# Substitutions in a nanobody against a bacterial VOC family protein

The starting design was a 117-residue nanobody (VHH) modelled against a bacterial protein of the VOC family. All structures and binding effects described here were computed and would need to be confirmed by experiment. Residues are numbered sequentially along each chain, without an antibody numbering scheme.

Target: MAHKICHIEIVSHDLEGTKDFYSKVFNWQCNDLMPNYGGWVPAEGELGGGFRVEEKTPELQRTLIYIHVDNIDEMLGTITANGGTQVMPKTKISDEHGSFALFLDPSGTCVGIWSQE

Starting design: QVQLQESGGGLVQAGGSLRLSCAASGSTERFYRMGWYRQAPGKQRELVAVISVVSIYYADSVKGRFTISRDNAKNTVYLQMDSLRPEDTAVYYCNARGGRLLAIDYWGQGTQVTVSS

Computed backbone of the complex, before any changes:
């Protein structure tokens, strides 16, 4: 069964400006989750995401997708066996929001994986 | 709780070198990025260099003279500062980014670097 994208992260240097832009241009319903992280509320059945605040440099301005997996450590093993590189190990977000990890695909593109566990 | 402690600051003559270190304690957390900021008297804190899981960035004013590196096993970031100039005089702050949603900033208390002519 194909793993699904479960979260999108858009990097912002100005959280209020970013929320305003996406609200005005695309009618997204944006909110704050924590001081350096906002997000948007998806329509039912659609994919939502977050805005993570970073410095305004080209090196830190990235859009990141997260792919749902059943077991993060097992998937990191599969990723590394297939030419990927782990760059963040399994890291807990909270009991409520699960855990994530980050990897580089063989082209060097950073992608996340996520699991409730 | 995460605590960052800078070391290696001091007084140095122009053209000299210093190596700053910053160790994180109080957690085994892997940080998405670590970096160095500086603040001269009467100025805003400015980004000097950052090393993340995917890239390294240097401010134009230090490029070619400063080198950032990290030791993930020790949760430590370093700043090698060569060809120092009086304009590099500032309090240097260590920063780490991690935690929930990679949105939590941790800051050190700063170490003074003074470059005399």
């Amino acid at each position: 069964m194909a793993h699904k994208i479960c979260h999108i992260e858009i990097v912002s240097h100005d959280l209020e400006g970013t929320k305003d832009f996406y609200s005005k241009v695309f009618n997204w319903q944006c909110n704050d989750l924590m001081p350096n992280y906002g997000g948007w509320v998806p329509a039912e059945g659609e994919l939502g995401g977050g805005f993570r605040v970073e410095e305004k440099t080209p090196e830190l301005q990235r859009t990141l997708i997260y792919i749902h997996v059943d077991n993060i450590d097992e998937m990191l093993g599969t990723i590394t066996a297939n030419g990927g590189t782990q760059v963040m190990p399994k890291t807990k977000i909270s009991d409520e929001h699960g855990s994530f990890a980050l990897f580089l695909d063989p082209s060097g593109t950073c992608v996340g994986i996520w699991s409730q566990e | 709780q995460v605590q960052l402690q800078e070391s290696g600051g001091g007084l140095v003559q122009a053209g000299g070198s210093l190596r700053l270190s910053c160790a994180a304690s109080g957690s085994t957390e892997r940080f998405y990025r670590m970096g160095w900021y500086r603040q001269a008297p009467g100025k805003q804190r400015e980004l000097v260099a950052v090393i993340s899981v995917v890239s390294i960035y240097y401010a134009d004013s230090v490029k070619g003279r400063f080198t950032i590196s990290r030791d993930n096993a020790k949760n430590t970031v370093y700043l090698q500062m060569d060809s120092l100039r009086p304009e590099d005089t500032a309090v240097y702050y260590c920063n780490a980014r991690g935690g929930r949603l990679l949105a939590i900033d941790y800051w050190g208390q700063g170490t003074q670097v003074t470059v005399s002519s």

The binder's CDR3 lay against target Met34, Tyr37, Ile93 and Phe100, while CDR1 reached Met88, Pro89 and Leu102. CDR2 covered the short target helix holding Glu59 and Leu60, along with Arg62, Val87 and Cys110. Binder Arg33 and Arg97 formed salt bridges with target Glu54, and framework Tyr37 and Leu47 met target Glu55.

Each step was made on the template, meaning the best design so far, and compared with it.

## Step 1: Serine 52 to valine

Binder Ser52, in CDR2, only grazed target Leu60. With valine there, predicted binding was reduced and the template was kept. The variant could not be placed reliably on the target, and so faint an original contact does not explain why.

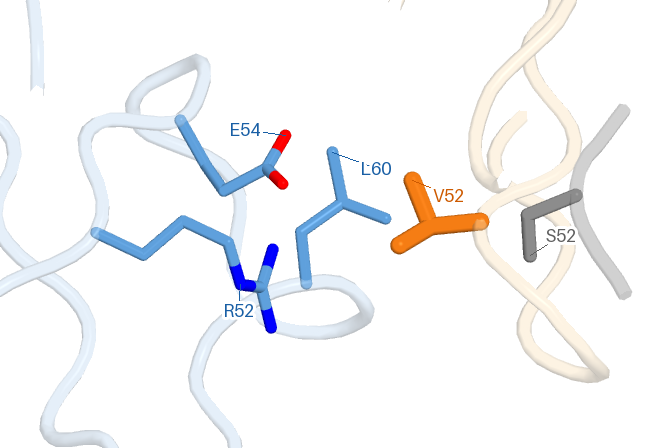
Serine 52 to valine near target Arg52, Glu54 and Leu60, with the old side chain gray, the new one orange and target residues blue. These views use one predicted model apiece and draw its polar contacts as dashes; only those that persist from model to model count as bonds in the text.

## Step 2: Tyrosine 57 to glutamate

Binder Tyr57, also in CDR2, rested against target Thr57 and Glu59. The glutamate variant was a poorer predicted binder, with an uncertain position on the target. It probably suffered from losing the ring and bringing a negative charge near Glu59.

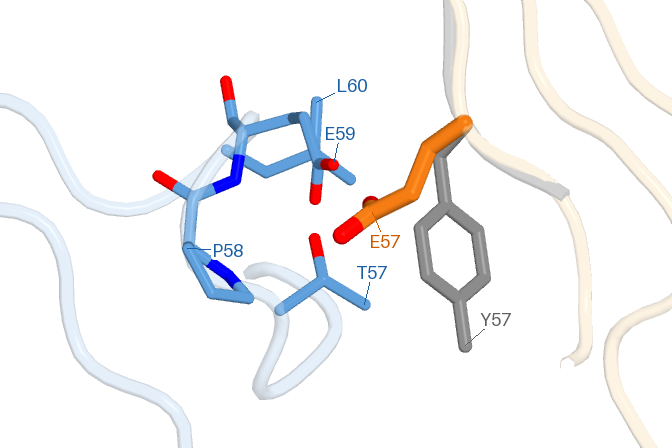
Tyrosine 57 to glutamate, overlaid on the earlier pose, with target Thr57, Pro58, Glu59 and Leu60.

## Step 3: Tyrosine 32 to phenylalanine, aspartate 105 to serine

In CDR1, Tyr32 touched target Leu102, and in CDR3, Asp105 hydrogen-bonded to target Asn36. Together the substitutions reduced predicted binding. No dependable complex emerged, and the loss of either the tyrosine hydroxyl or the aspartate carboxylate could have been responsible.

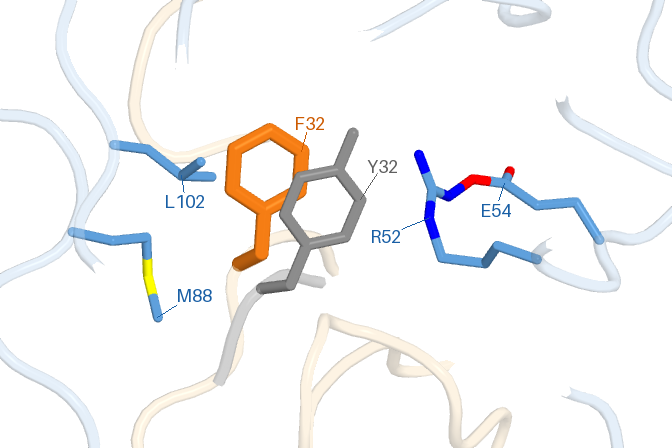
Tyrosine 32 to phenylalanine with target Arg52, Glu54, Met88 and Leu102.

## Step 4: Arginine 33 to tyrosine

Arg33 in CDR1 formed a salt bridge with target Glu54. Tyrosine made the nanobody a poorer predicted binder. Its placement was unresolved, but a neutral ring cannot replace that charge pairing, which suggests that this acidic target loop favors a positive partner.

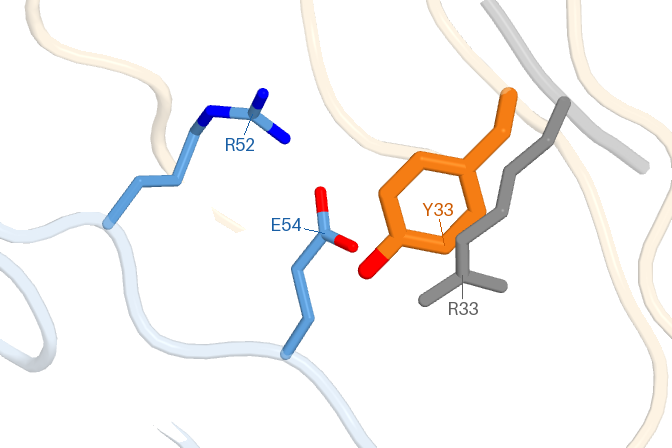
Arginine 33 to tyrosine beside target Arg52 and Glu54.

## Step 5: Leucine 101 to glycine

Leu101 in CDR3 nestled among target Met34, Tyr37 and Ile93. Predicted binding was reduced with glycine, and the binding mode became uncertain. Removing the side chain probably left this hydrophobic patch uncovered and loosened the loop.

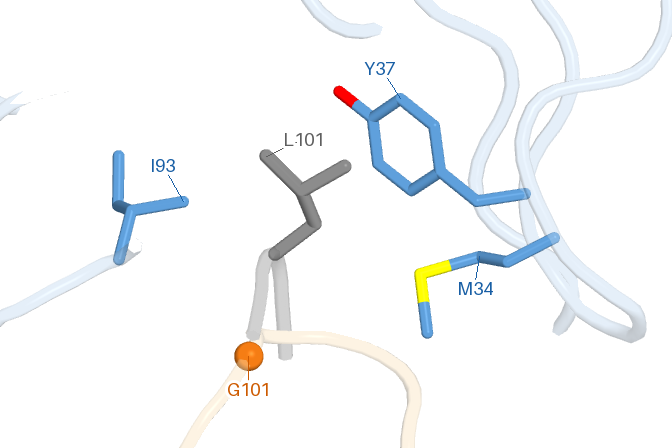
Leucine 101 to glycine, overlaid on the earlier pose, with target Met34, Tyr37 and Ile93.

## Step 6: Tyrosine 57 to phenylalanine, leucine 101 to isoleucine

These conservative substitutions altered the binder's contact with target Thr57 and Glu59 (Tyr57) and with Met34, Tyr37 and Ile93 (Leu101). The result was a poorer predicted binder, without a trustworthy pose. The missing hydroxyl or the shifted branch point may have mattered, but the pair cannot be separated.

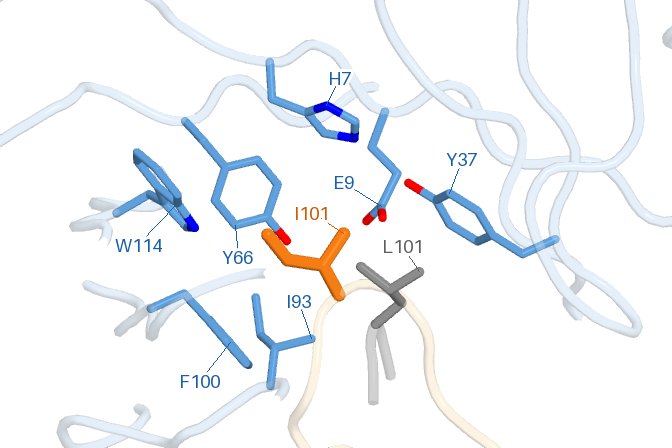
Leucine 101 to isoleucine with target residues including Tyr37, Tyr66, Ile93 and Phe100.

## Step 7: Arginine 97 to histidine

Arg97 in CDR3 paired with target Glu54 and hydrogen-bonded to the Val53 backbone, although it also lay near the positive Arg52. Histidine reduced predicted binding, and the starting design remained the template. The variant found no clear placement. Shorter and mostly neutral, histidine probably gave up more in attraction than it saved in repulsion.

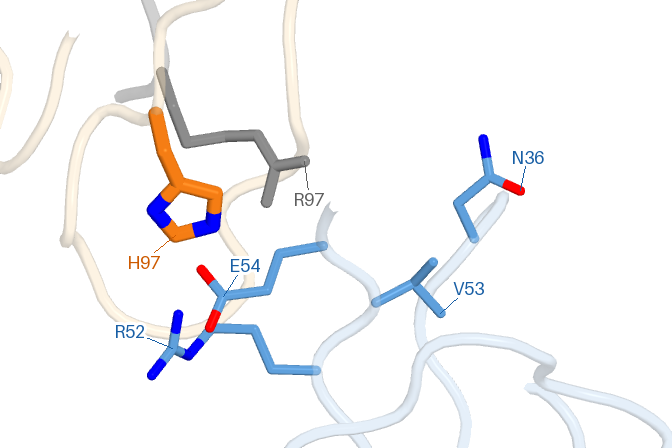
Arginine 97 to histidine with target Asn36, Arg52, Val53 and Glu54.

## Step 8: Serine 55 to glycine, arginine 100 to leucine

Ser55 in CDR2 touched target Glu59 and hydrogen-bonded to its backbone, while Arg100 in CDR3 lay against Met34 and Ile93. Predicted binding was improved, and this variant became the template.

Gly55 only brushed target Leu60, but Leu100 settled against Tyr66, Ile93 and Phe100. Binder Tyr32 gained a hydrogen bond to target Arg52, and Arg33 a salt bridge with Glu55. Binder Arg97 was no longer close to target Arg52, and binder Leu102 lost contact with Phe100. Leucine plausibly suited the hydrophobic strand surface better than a charged residue, although neither substitution was tested alone.

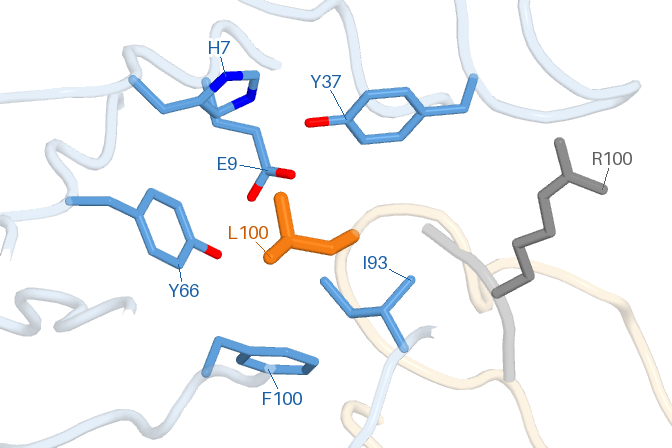
Arginine 100 to leucine, with the old binder overlaid on the new pose, among target residues including Tyr66, Ile93 and Phe100.

## Step 9: Leucine 102 to isoleucine

In the template, CDR3 Leu102 leaned on target Ile93. Isoleucine greatly reduced predicted binding and left the pose in doubt. Branching next to the backbone may have disturbed the loop, but the contacts do not account for so large an effect.

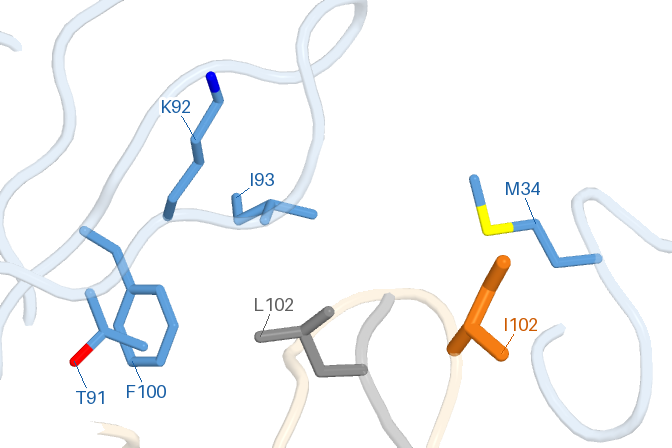
Leucine 102 to isoleucine with target Met34, Thr91, Lys92, Ile93 and Phe100.

## Step 10: Leucine 100 to glycine, leucine 102 to arginine

Both binder leucines touched target Ile93, and Leu100 also reached Tyr66 and Phe100. The double variant was a much poorer predicted binder and could not be positioned with confidence. Emptying one hydrophobic site and adding charge at the other could each have contributed.

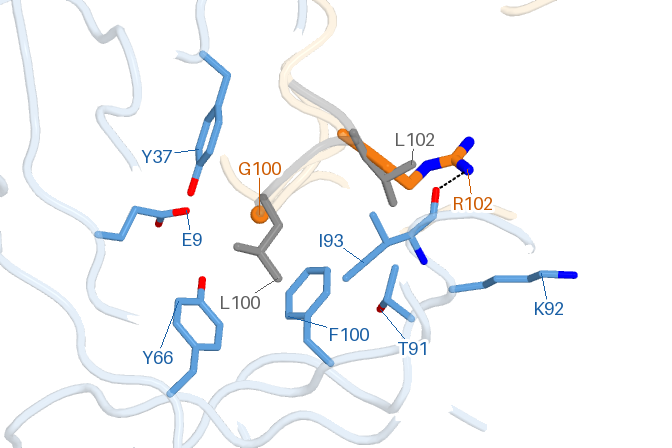
Leucine 100 to glycine and leucine 102 to arginine, with target residues including Tyr66, Lys92, Ile93 and Phe100.

## Step 11: Valine 54 to glutamine, leucine 101 to phenylalanine

Val54 in CDR2 contacted target Leu60, Arg62 and Cys110, and Leu101 was by now surrounded by Leu33, Met34, Tyr37, Ile93 and His97. Predicted binding was sharply reduced, with no reliable model of the complex. Glutamine may have been too polar, or phenylalanine too bulky, for its site.

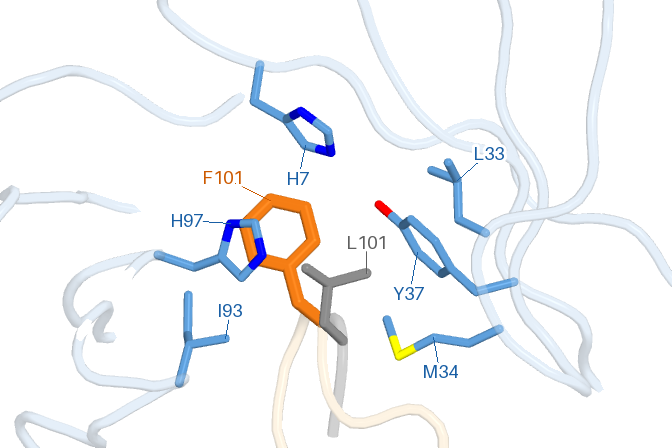
Leucine 101 to phenylalanine with target residues including Leu33, Met34, Tyr37, Ile93 and His97.

## Step 12: Leucine 102 to tyrosine

This substitution put an aromatic ring where binder Leu102 met target Ile93. It gave a far poorer predicted binder whose placement was unclear. Since the similarly sized isoleucine had also fared badly, the position probably depended on leucine's particular shape.

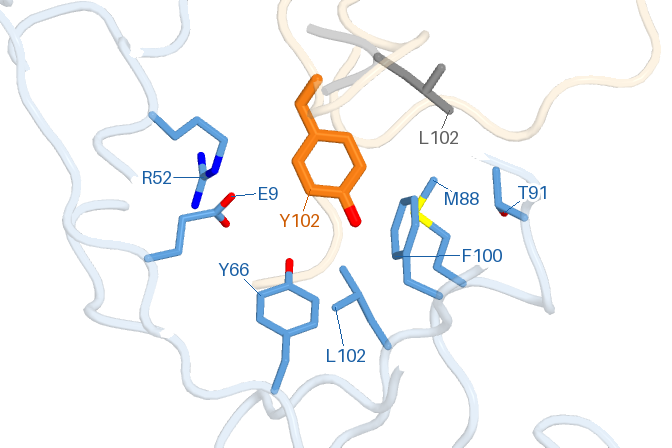
Leucine 102 to tyrosine, overlaid on the earlier pose, with target residues including Met88, Thr91, Phe100 and Leu102.

## Step 13: Leucine 100 to phenylalanine

Binder Leu100 sat against target Tyr66, Ile93 and Phe100. With phenylalanine, predicted binding was improved, and the substitution was carried forward. The ring kept those contacts and extended to target His7, while binder Glu29 came to touch Thr91. This aromatic-lined hollow apparently had room that leucine had left unfilled.

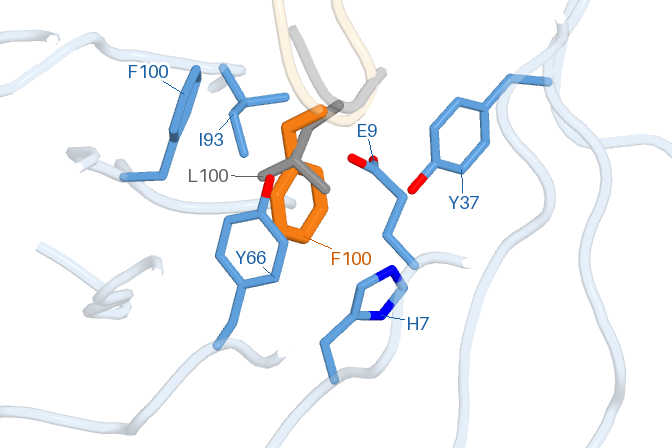
Leucine 100 to phenylalanine among target His7, Glu9, Tyr37, Tyr66, Ile93 and Phe100.

## Step 14: Aspartate 105 to threonine

Binder Asp105 was hydrogen-bonded to target Asn36. Threonine reduced predicted binding substantially, and the template stood. The new pose was unreliable. As with serine in step 3, a small hydroxyl side chain may have been a poor stand-in for the carboxylate, whether in meeting Asn36 or in shaping CDR3.

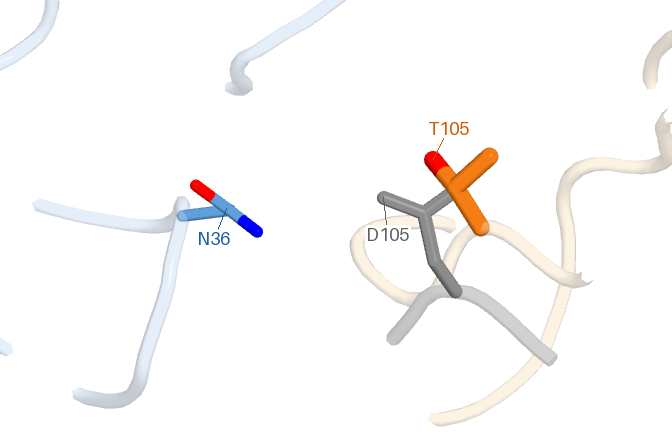
Aspartate 105 to threonine beside target Asn36.

## Step 15: Glycine 99 to valine

Gly99 in CDR3 made only marginal contact with target Phe100. The valine variant was a better predicted binder and became the template.

Val99 pressed against target Arg52 and Phe100, and the backbone of binder Phe100 gained a hydrogen bond to Glu9. Framework Lys63 formed a salt bridge with target Glu59. Binder Glu29 moved from Thr91 to Pro89, which Arg30 no longer touched. Valine probably filled a gap and may also have stiffened the loop.

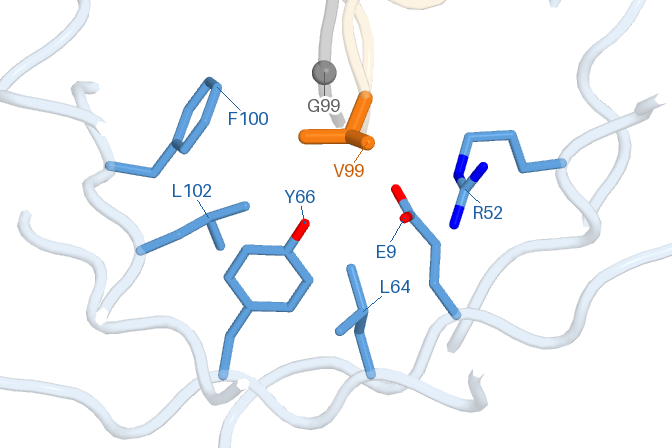
Glycine 99 to valine with target residues including Glu9, Arg52, Tyr66 and Phe100.

## Step 16: Phenylalanine 31 to leucine

Phe31 in CDR1 scarcely reached target Met88. Leucine improved predicted binding and was retained. It made just as little contact, but binder Glu29 gained a backbone hydrogen bond with target Thr91. The benefit may therefore have been indirect, through a small adjustment of CDR1.

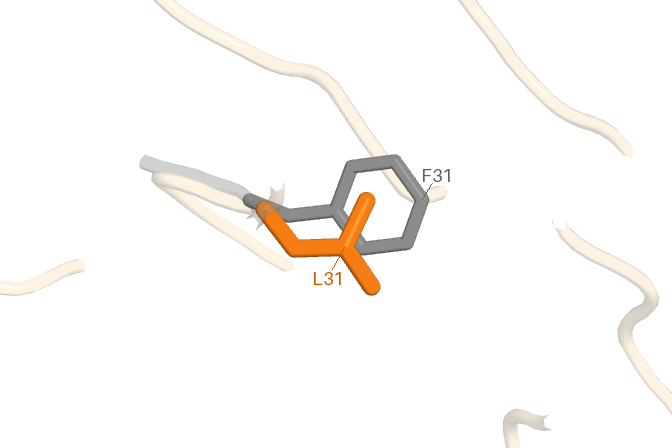
Phenylalanine 31 to leucine, with no target residue near enough to be drawn.

## The final design

The best design came from step 16. It carried phenylalanine 31 to leucine, serine 55 to glycine, glycine 99 to valine and arginine 100 to phenylalanine. It was a far better predicted binder than the start, and its interface was modelled with confidence.

Final design: QVQLQESGGGLVQAGGSLRLSCAASGSTERLYRMGWYRQAPGKQRELVAVISVVGIYYADSVKGRFTISRDNAKNTVYLQMDSLRPEDTAVYYCNARGVFLLAIDYWGQGTQVTVSS

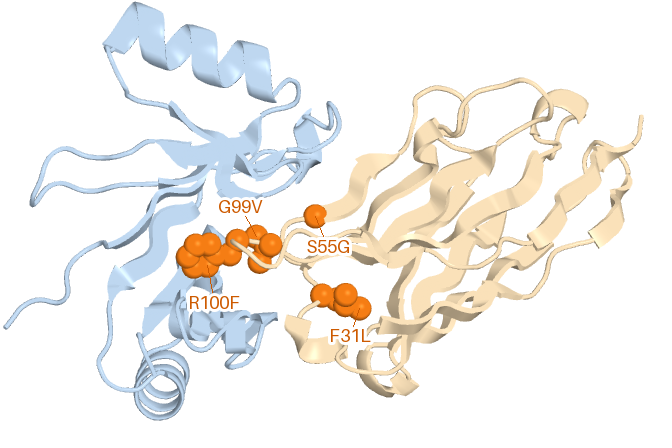
The whole final complex, with the target pale blue, the binder pale orange and the side chains that differ from the start as orange spheres.

## What the predictions favor for this target

The predictions favored a hydrophobic CDR3 tip against the target's strands. Valine suited binder position 99, beside target Arg52, Met88 and Phe100. An aromatic ring suited position 100, among His7, Tyr66, Ile93, Phe100 and Trp114. Leucine was preferred at 101, against Met34, Tyr37, Ile93 and His97, and at 102, where even isoleucine was costly.

Around this core, the models favored binder Arg33 and Arg97 facing the acidic Glu54 and Glu55 loop. Binder Tyr57 by the short helix was also worth keeping, as was Asp105, although its bond to Asn36 was absent from the final model. Binder Tyr32 and Val54 contributed contacts but were changed only in pairs, so their individual importance is less certain.

The changes to avoid, by these predictions, were removing either arginine's charge, placing an acid at 57 near target Glu59, putting valine at 52, and stripping or reshaping the leucines at 101 and 102.